# Editing a nanobody against a LysR family regulator

The starting design is a 124-residue nanobody that the modelling cannot place reliably on its target, a LysR family transcriptional regulator from Catenulispora acidiphila. All structures and binding effects here are computed, and none is measured.

Target sequence, possibly a single domain: MEPLDLRLVWALLAVAEEQSITRAAARLYVSQQTLSAQIQRLERVLGVELLSRSPRGVTLTAAGRELVAYGSGLSTELDELVVRLRAVAAAEEGTMLPA

Starting nanobody: QVQLVESGGGLVQPGGSLRLSCAASGFTIGTYTMGWFRQDPGKEREFVAALSAFVGRAAYADSVKGRFTISRDNAKNTLYLQMNNPKPEDTAVYYCARSDLIGGPRSPESYDYWGQGTQVTVSS

Here is the predicted structure of the unmutated complex.
């Protein structure tokens, strides 16, 4: 199985957060065509549809909504990890400096 | 099975307040765009407010902006419409609706599931 590229997951999160493919593409500094291609690549890697298009507009599939919910949690956990790593590094520097 | 059940309708005086609730079942309310619509007899449903999926951005019809507030409680899987300072022209049957579309659509045709409606009457 091809490795999951988290940048593709973040692209889907941007669509969900902006509730607009146009605004998500603008936020990511890419064209709507490029963003759609990134999401299609994610769909191929996962073997599921995440977006569906119709004359009414674009929808998130059930799988797409699950991935967004999971990815949002993962993004939060990674942010917290970065904060923790910075705290660990700062404590190590403080210990060495005041000796 | 997707179900939406409105409650909290009734008679309210101008300048008062009323809170409508919409209990959702069969899906997680926070992952879909939700809307409130209203309808006078013999007319098409009119957009009142929408709350987008996930981050929960609110949009309002100009006629209710500043007076009504849409919100949700994900733990209770319930959508709300807080109606402050209602006017006689706000009298209508109010409907809760769910859309699968990206964005916060304002057209009733963009919503796939509807509740039964709850009557709100603003007396003079």

Numbering runs sequentially along each chain, not by an antibody scheme. Residues are the nanobody's unless marked as the target's.

## Round 1: tyrosine 32 to glutamate

This CDR1 edit ranks worse than the start and is dropped. An aromatic ring gives way to a negative charge, but neither version settles on the target, so contacts cannot explain the difference.

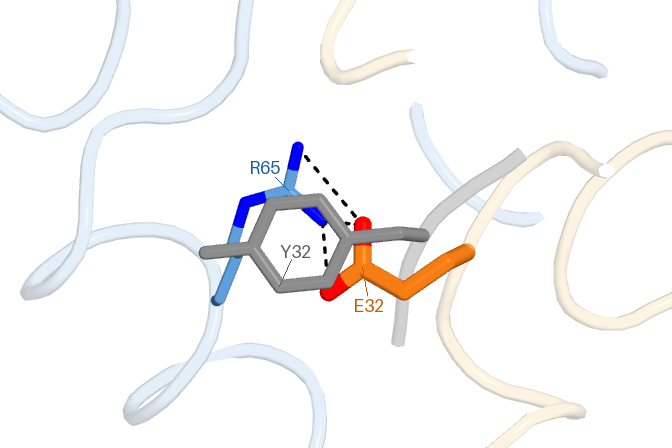
Tyrosine 32 to glutamate near target Arg65, with the old side chain gray, the new one orange and target residues blue. In every panel, a dashed line is a polar contact in that particular model; the text counts only contacts that most of the models share.

## Round 2: glycine 104 to isoleucine

With isoleucine in CDR3, predicted affinity is higher, and this becomes the working design. Ile104 makes no consistent contact with the target. Replacing a flexible glycine may help by restricting the loop's shape.

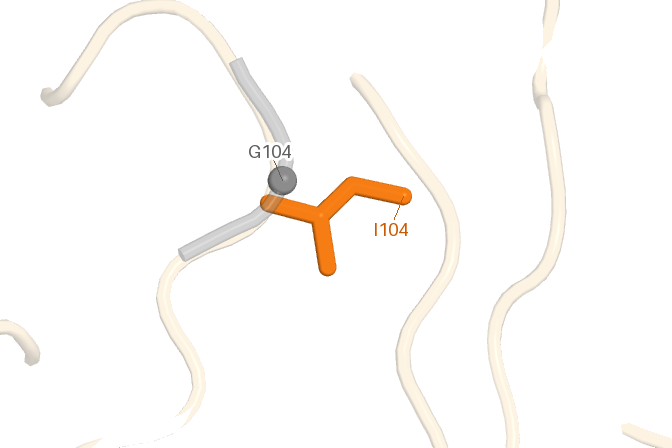
Glycine 104 to isoleucine, with no target residue close enough to draw.

## Round 3: tyrosine 32 to phenylalanine, glycine 103 to arginine

The pair scores above the working design and is kept. Phe32 rests against target Arg65, as tyrosine did, so the hydroxyl seems dispensable. In CDR3, Gly103's backbone hydrogen bond to target Gln19 gives way to Arg103 lying against that residue, while Ile104 gains a backbone bond to it. Neither edit can be credited alone.

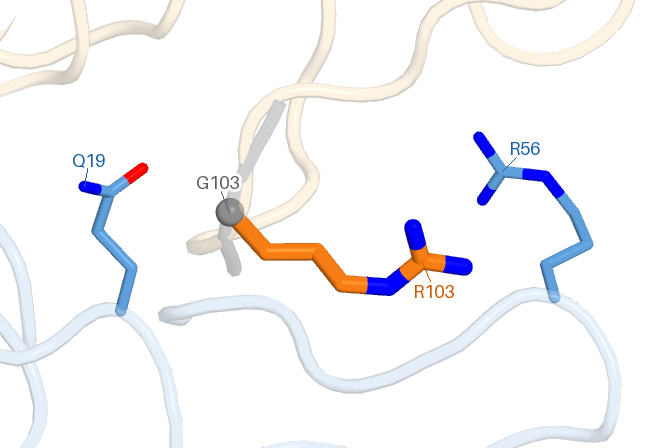
Glycine 103 to arginine, with target Gln19 and Arg56.

## Round 4: phenylalanine 54 to tryptophan

Predicted affinity is far lower with this CDR2 edit, so Phe54 stays. Its ring nestles among target Ala16, Leu60, Arg65, Val68 and Ala69, a mostly hydrophobic, mostly helical patch. With tryptophan there is no reliable placement, suggesting that the larger ring does not fit.

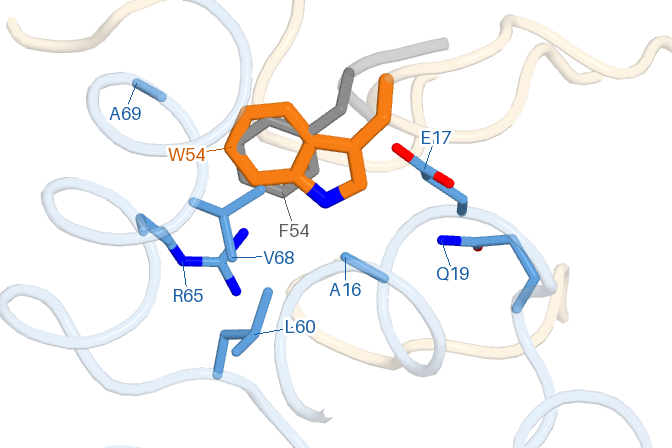
Phenylalanine 54 to tryptophan, with target residues including Ala16, Leu60, Arg65, Val68 and Ala69.

## Round 5: arginine 103 to phenylalanine, serine 110 to glycine

These CDR3 edits rank about level with the working design and are not adopted. Phe103 extends the contact from target Gln19 to Ser20 and Ile21, and Gly110 keeps serine's backbone hydrogen bond to target Arg56. Contacts around target Gln19 reshuffle, and the nanobody's Arg57 ends up near the like charge of target Arg27. Gains and costs may cancel.

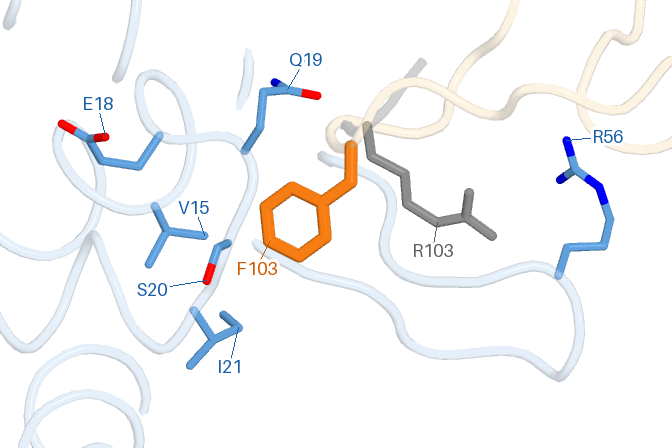
Arginine 103 to phenylalanine, with target residues including Gln19, Ser20 and Ile21.

## Round 6: aspartate 100 to serine, isoleucine 102 to threonine

Together these CDR3 edits are expected to hurt badly, and both are discarded. Asp100 forms a salt bridge with target Arg56, touches target Thr59 and hydrogen-bonds through its backbone to target Arg65. Ile102 lies against target Gln19 and strand residues Val58, Thr59 and Leu60, pairing backbones with Val58. With both charge and hydrophobic bulk reduced, the nanobody no longer finds a dependable position.

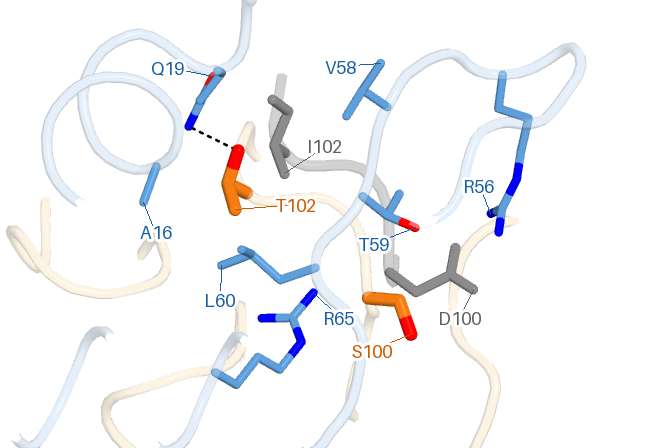
Aspartate 100 to serine and isoleucine 102 to threonine, with target residues including Arg56, Val58, Thr59 and Leu60.

## Round 7: isoleucine 29 to valine, threonine 33 to valine

The two CDR1 valines rank better and join the working design. Neither position contacts the target consistently, before or after, although Ile102 now also reaches target Ser20. The benefit may come indirectly, through how the loops sit.

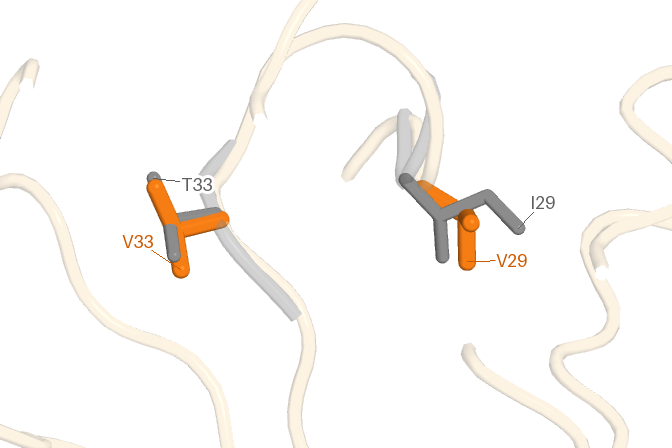
Isoleucine 29 to valine and threonine 33 to valine, with no target residue near enough to show.

## Round 8: phenylalanine 54 to leucine, arginine 57 to leucine

This CDR2 pair scores far below the working design and is set aside. It removes the ring from the hydrophobic patch and the side chain that hydrogen-bonds to the backbone of target Glu17. No convincing binding position remains, and either loss could be responsible.

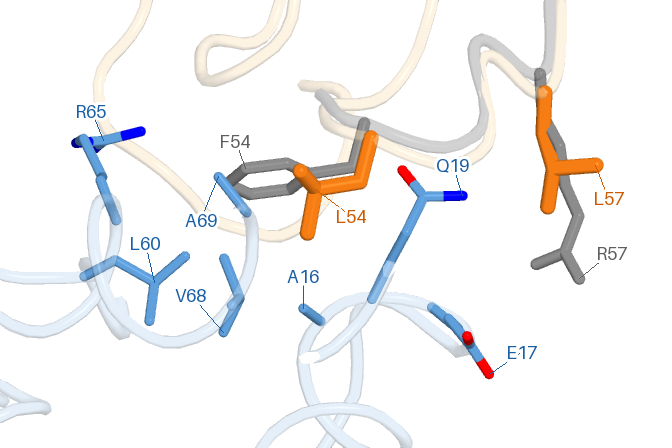
Phenylalanine 54 to leucine and arginine 57 to leucine, with target residues including Ala16, Glu17, Leu60 and Val68.

## Round 9: phenylalanine 32 to aspartate

Aspartate ranks far worse, so Phe32 stays. The ring lay against target Arg65, whereas the variant cannot be placed with confidence. An acid beside an arginine looks attractive, but this spot seems to need a broad surface more than an opposite charge.

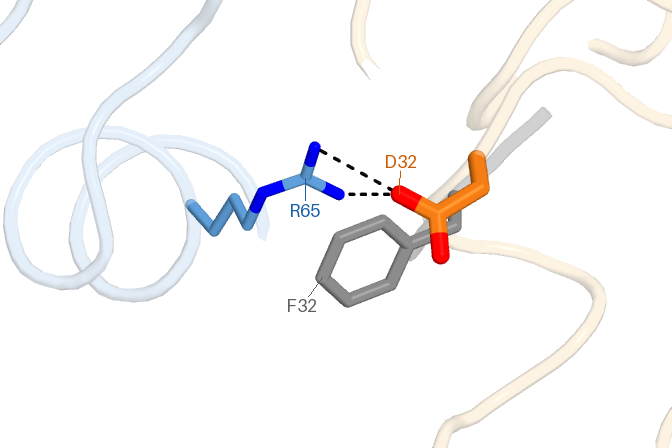
Phenylalanine 32 to aspartate, with target Arg65.

## Round 10: phenylalanine 32 to leucine

Predicted affinity is lower with leucine, and the edit is dropped. Leu32 still touches target Arg65, but the backbones of Thr31 and Asp100 lose their hydrogen bonds to it. A flat ring may hold that arginine in position better than a branched chain does.

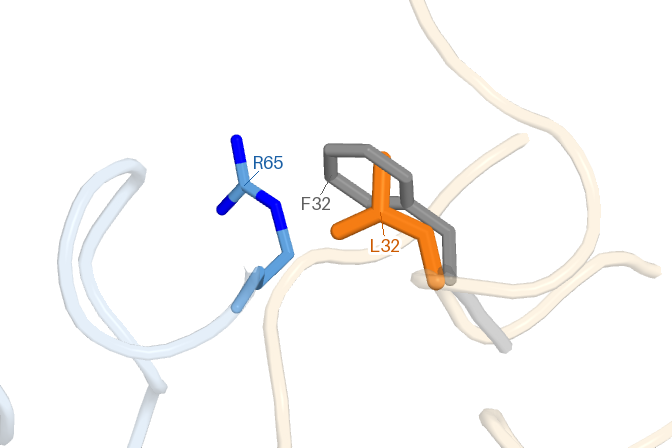
Phenylalanine 32 to leucine, beside target Arg65.

## Round 11: serine 52 to alanine, aspartate 100 to leucine

The combination ranks far worse and is not kept. In CDR2, Ala52 preserves serine's contact with target Gln19. Leu100 retains the contacts with target Thr59 and Arg65 but cannot form the salt bridge to target Arg56, a plausible cost that is not isolated here. Ile102 also loses target Ser20, Ile104 loses its bond to target Gln19, and Arg57 approaches the similarly charged target Arg23.

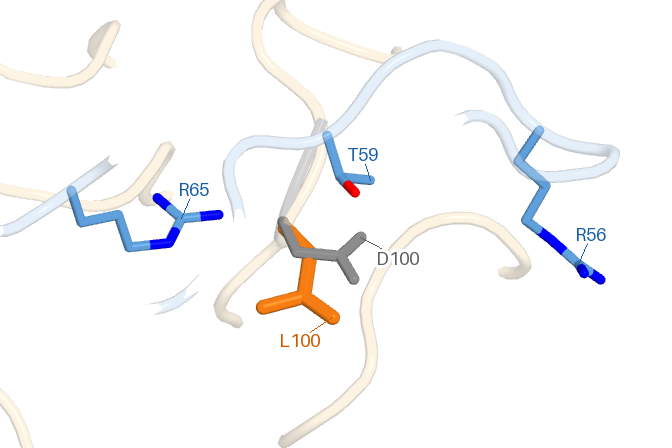
Aspartate 100 to leucine, with target Arg56, Thr59 and Arg65.

## Round 12: aspartate 100 to glycine, isoleucine 102 to leucine

Predicted affinity is much lower for this pair, which is discarded. Gly100 keeps only the backbone bond to target Arg65, giving up the salt bridge and target Thr59. Leu102 still pairs with target Val58 but trades target Thr59 and Leu60 for Val15, and Ile104's bond to target Gln19 disappears. The hold on the target's strand appears to loosen.

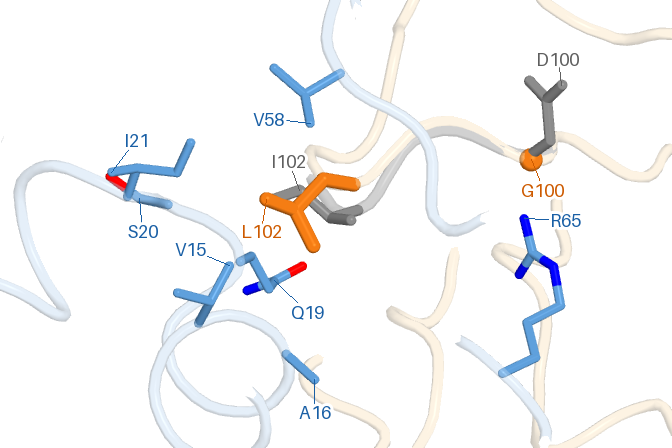
Aspartate 100 to glycine and isoleucine 102 to leucine, with target residues including Val15, Gln19, Val58 and Arg65.

## Round 13: phenylalanine 32 to glutamate

Glutamate scores far below the working design, and Phe32 again stays. Without the ring against target Arg65, the placement becomes uncertain. The longer acid does not rescue what aspartate lost, supporting a preference for an aromatic surface.

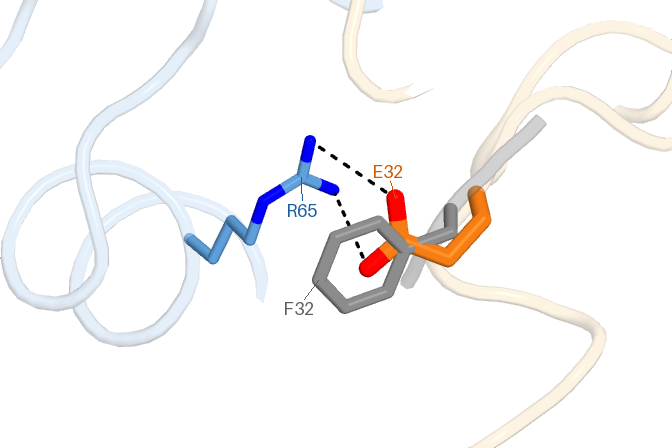
Phenylalanine 32 to glutamate, with target Arg65.

## Round 14: serine 110 to aspartate

This CDR3 edit is expected to help and is carried forward. In the working design, Ser110 only grazes target Arg56, on a loop. Asp110 forms a salt bridge and a backbone hydrogen bond with it, and Arg103 gains a hydrogen bond to that arginine's backbone. The added charge probably complements Asp100.

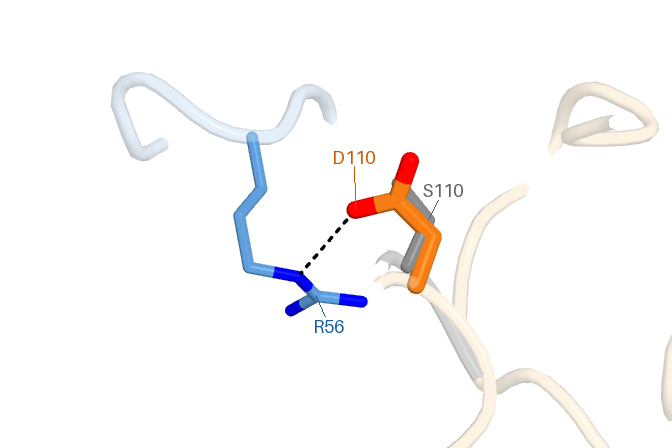
Serine 110 to aspartate, with target Arg56.

## Round 15: serine 99 to asparagine

Asparagine at this CDR3 position ranks worse, so serine remains. Ser99 just brushes target Arg56, while Asn99 hydrogen-bonds to it. The contacts do not explain the decline, and a new hydrogen bond is evidently no guarantee of a better prediction.

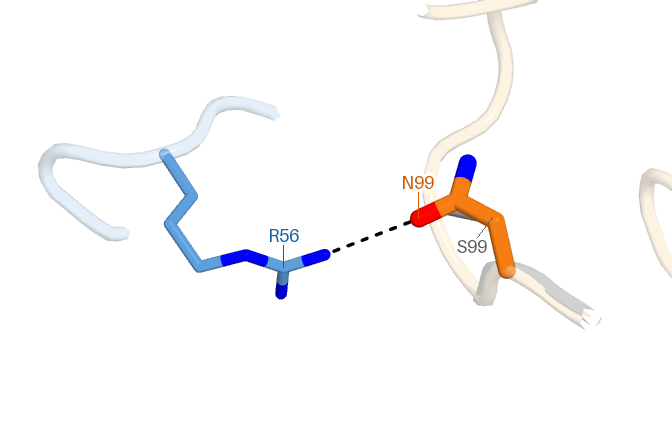
Serine 99 to asparagine, with target Arg56.

## Round 16: leucine 101 to glutamate, isoleucine 104 to threonine

Predicted affinity is far lower with these CDR3 edits, and neither is kept. Leu101 covers target Arg56, Gly57 and Thr59. Glu101 adds a salt bridge to that arginine but leaves the other residues, and Asp100 also loses target Thr59. Thr104 hydrogen-bonds to target Gln19, which isoleucine only skimmed, and Arg57 and Ile102 gain bonds to it too. These polar gains apparently cannot replace the lost packing.

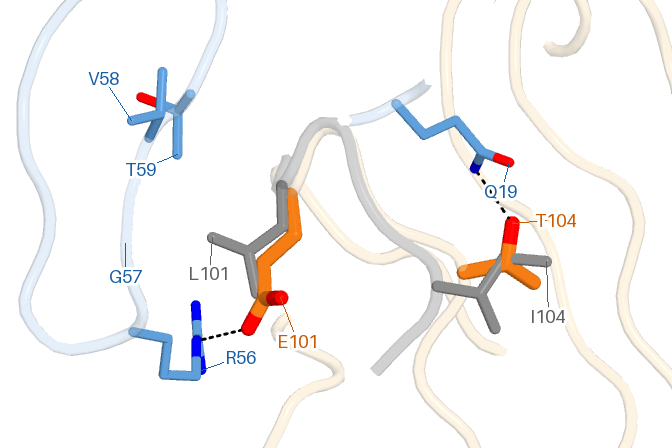
Leucine 101 to glutamate and isoleucine 104 to threonine, with target residues including Gln19, Arg56, Gly57 and Thr59.

## Round 17: valine 55 to threonine, serine 99 to asparagine

The pair scores below the working design and is dropped. In CDR2, Thr55 leans on target Glu17 as valine did, and Asn99 again turns a glancing contact with target Arg56 into a hydrogen bond. Since Asn99 ranks worse alone, threonine's own effect is unclear.

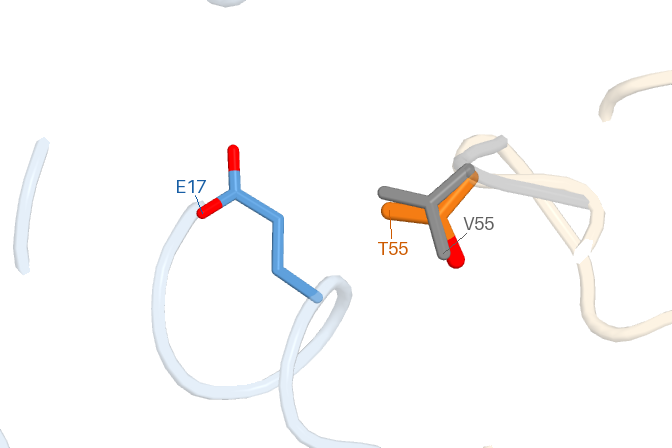
Valine 55 to threonine, with target Glu17.

## What this target wants from a binder

The best design is the one from round 14, carrying Val29, Phe32, Val33, Arg103, Ile104 and Asp110. It ranks far better than the start, and its predicted interface is moderately confident.

Final nanobody: QVQLVESGGGLVQPGGSLRLSCAASGFTVGTFVMGWFRQDPGKEREFVAALSAFVGRAAYADSVKGRFTISRDNAKNTLYLQMNNPKPEDTAVYYCARSDLIRIPRSPEDYDYWGQGTQVTVSS

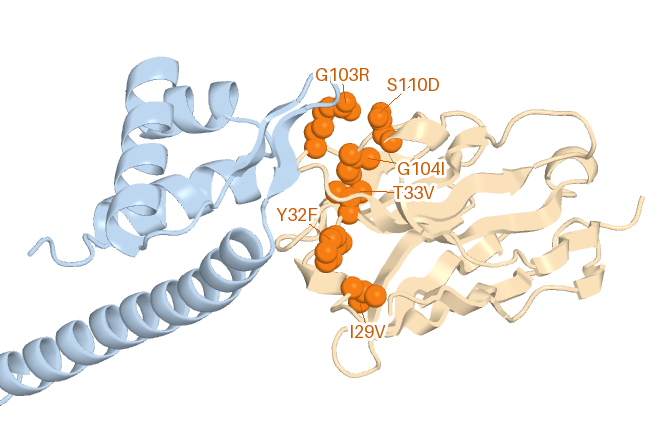
The final complex, with the target pale blue, the nanobody pale orange and side chains that differ from the start as orange spheres.

The predictions favor an aromatic ring at position 32 against target Arg65, and phenylalanine at 54 in the patch around target Leu60 and Val68. In CDR3 they favor aspartates at 100 and 110 for target Arg56, with hydrophobic Leu101 and Ile102 along the strand around target Val58. The evidence for positions 100 to 102 comes only from paired edits. Thr31, Ser52, Val55, Arg57 and Arg103 supply supporting contacts.

The predictions argue against acids or leucine at 32, tryptophan at 54, asparagine at 99, and combinations that remove Asp100 or exchange CDR3's hydrophobic packing for polar contacts.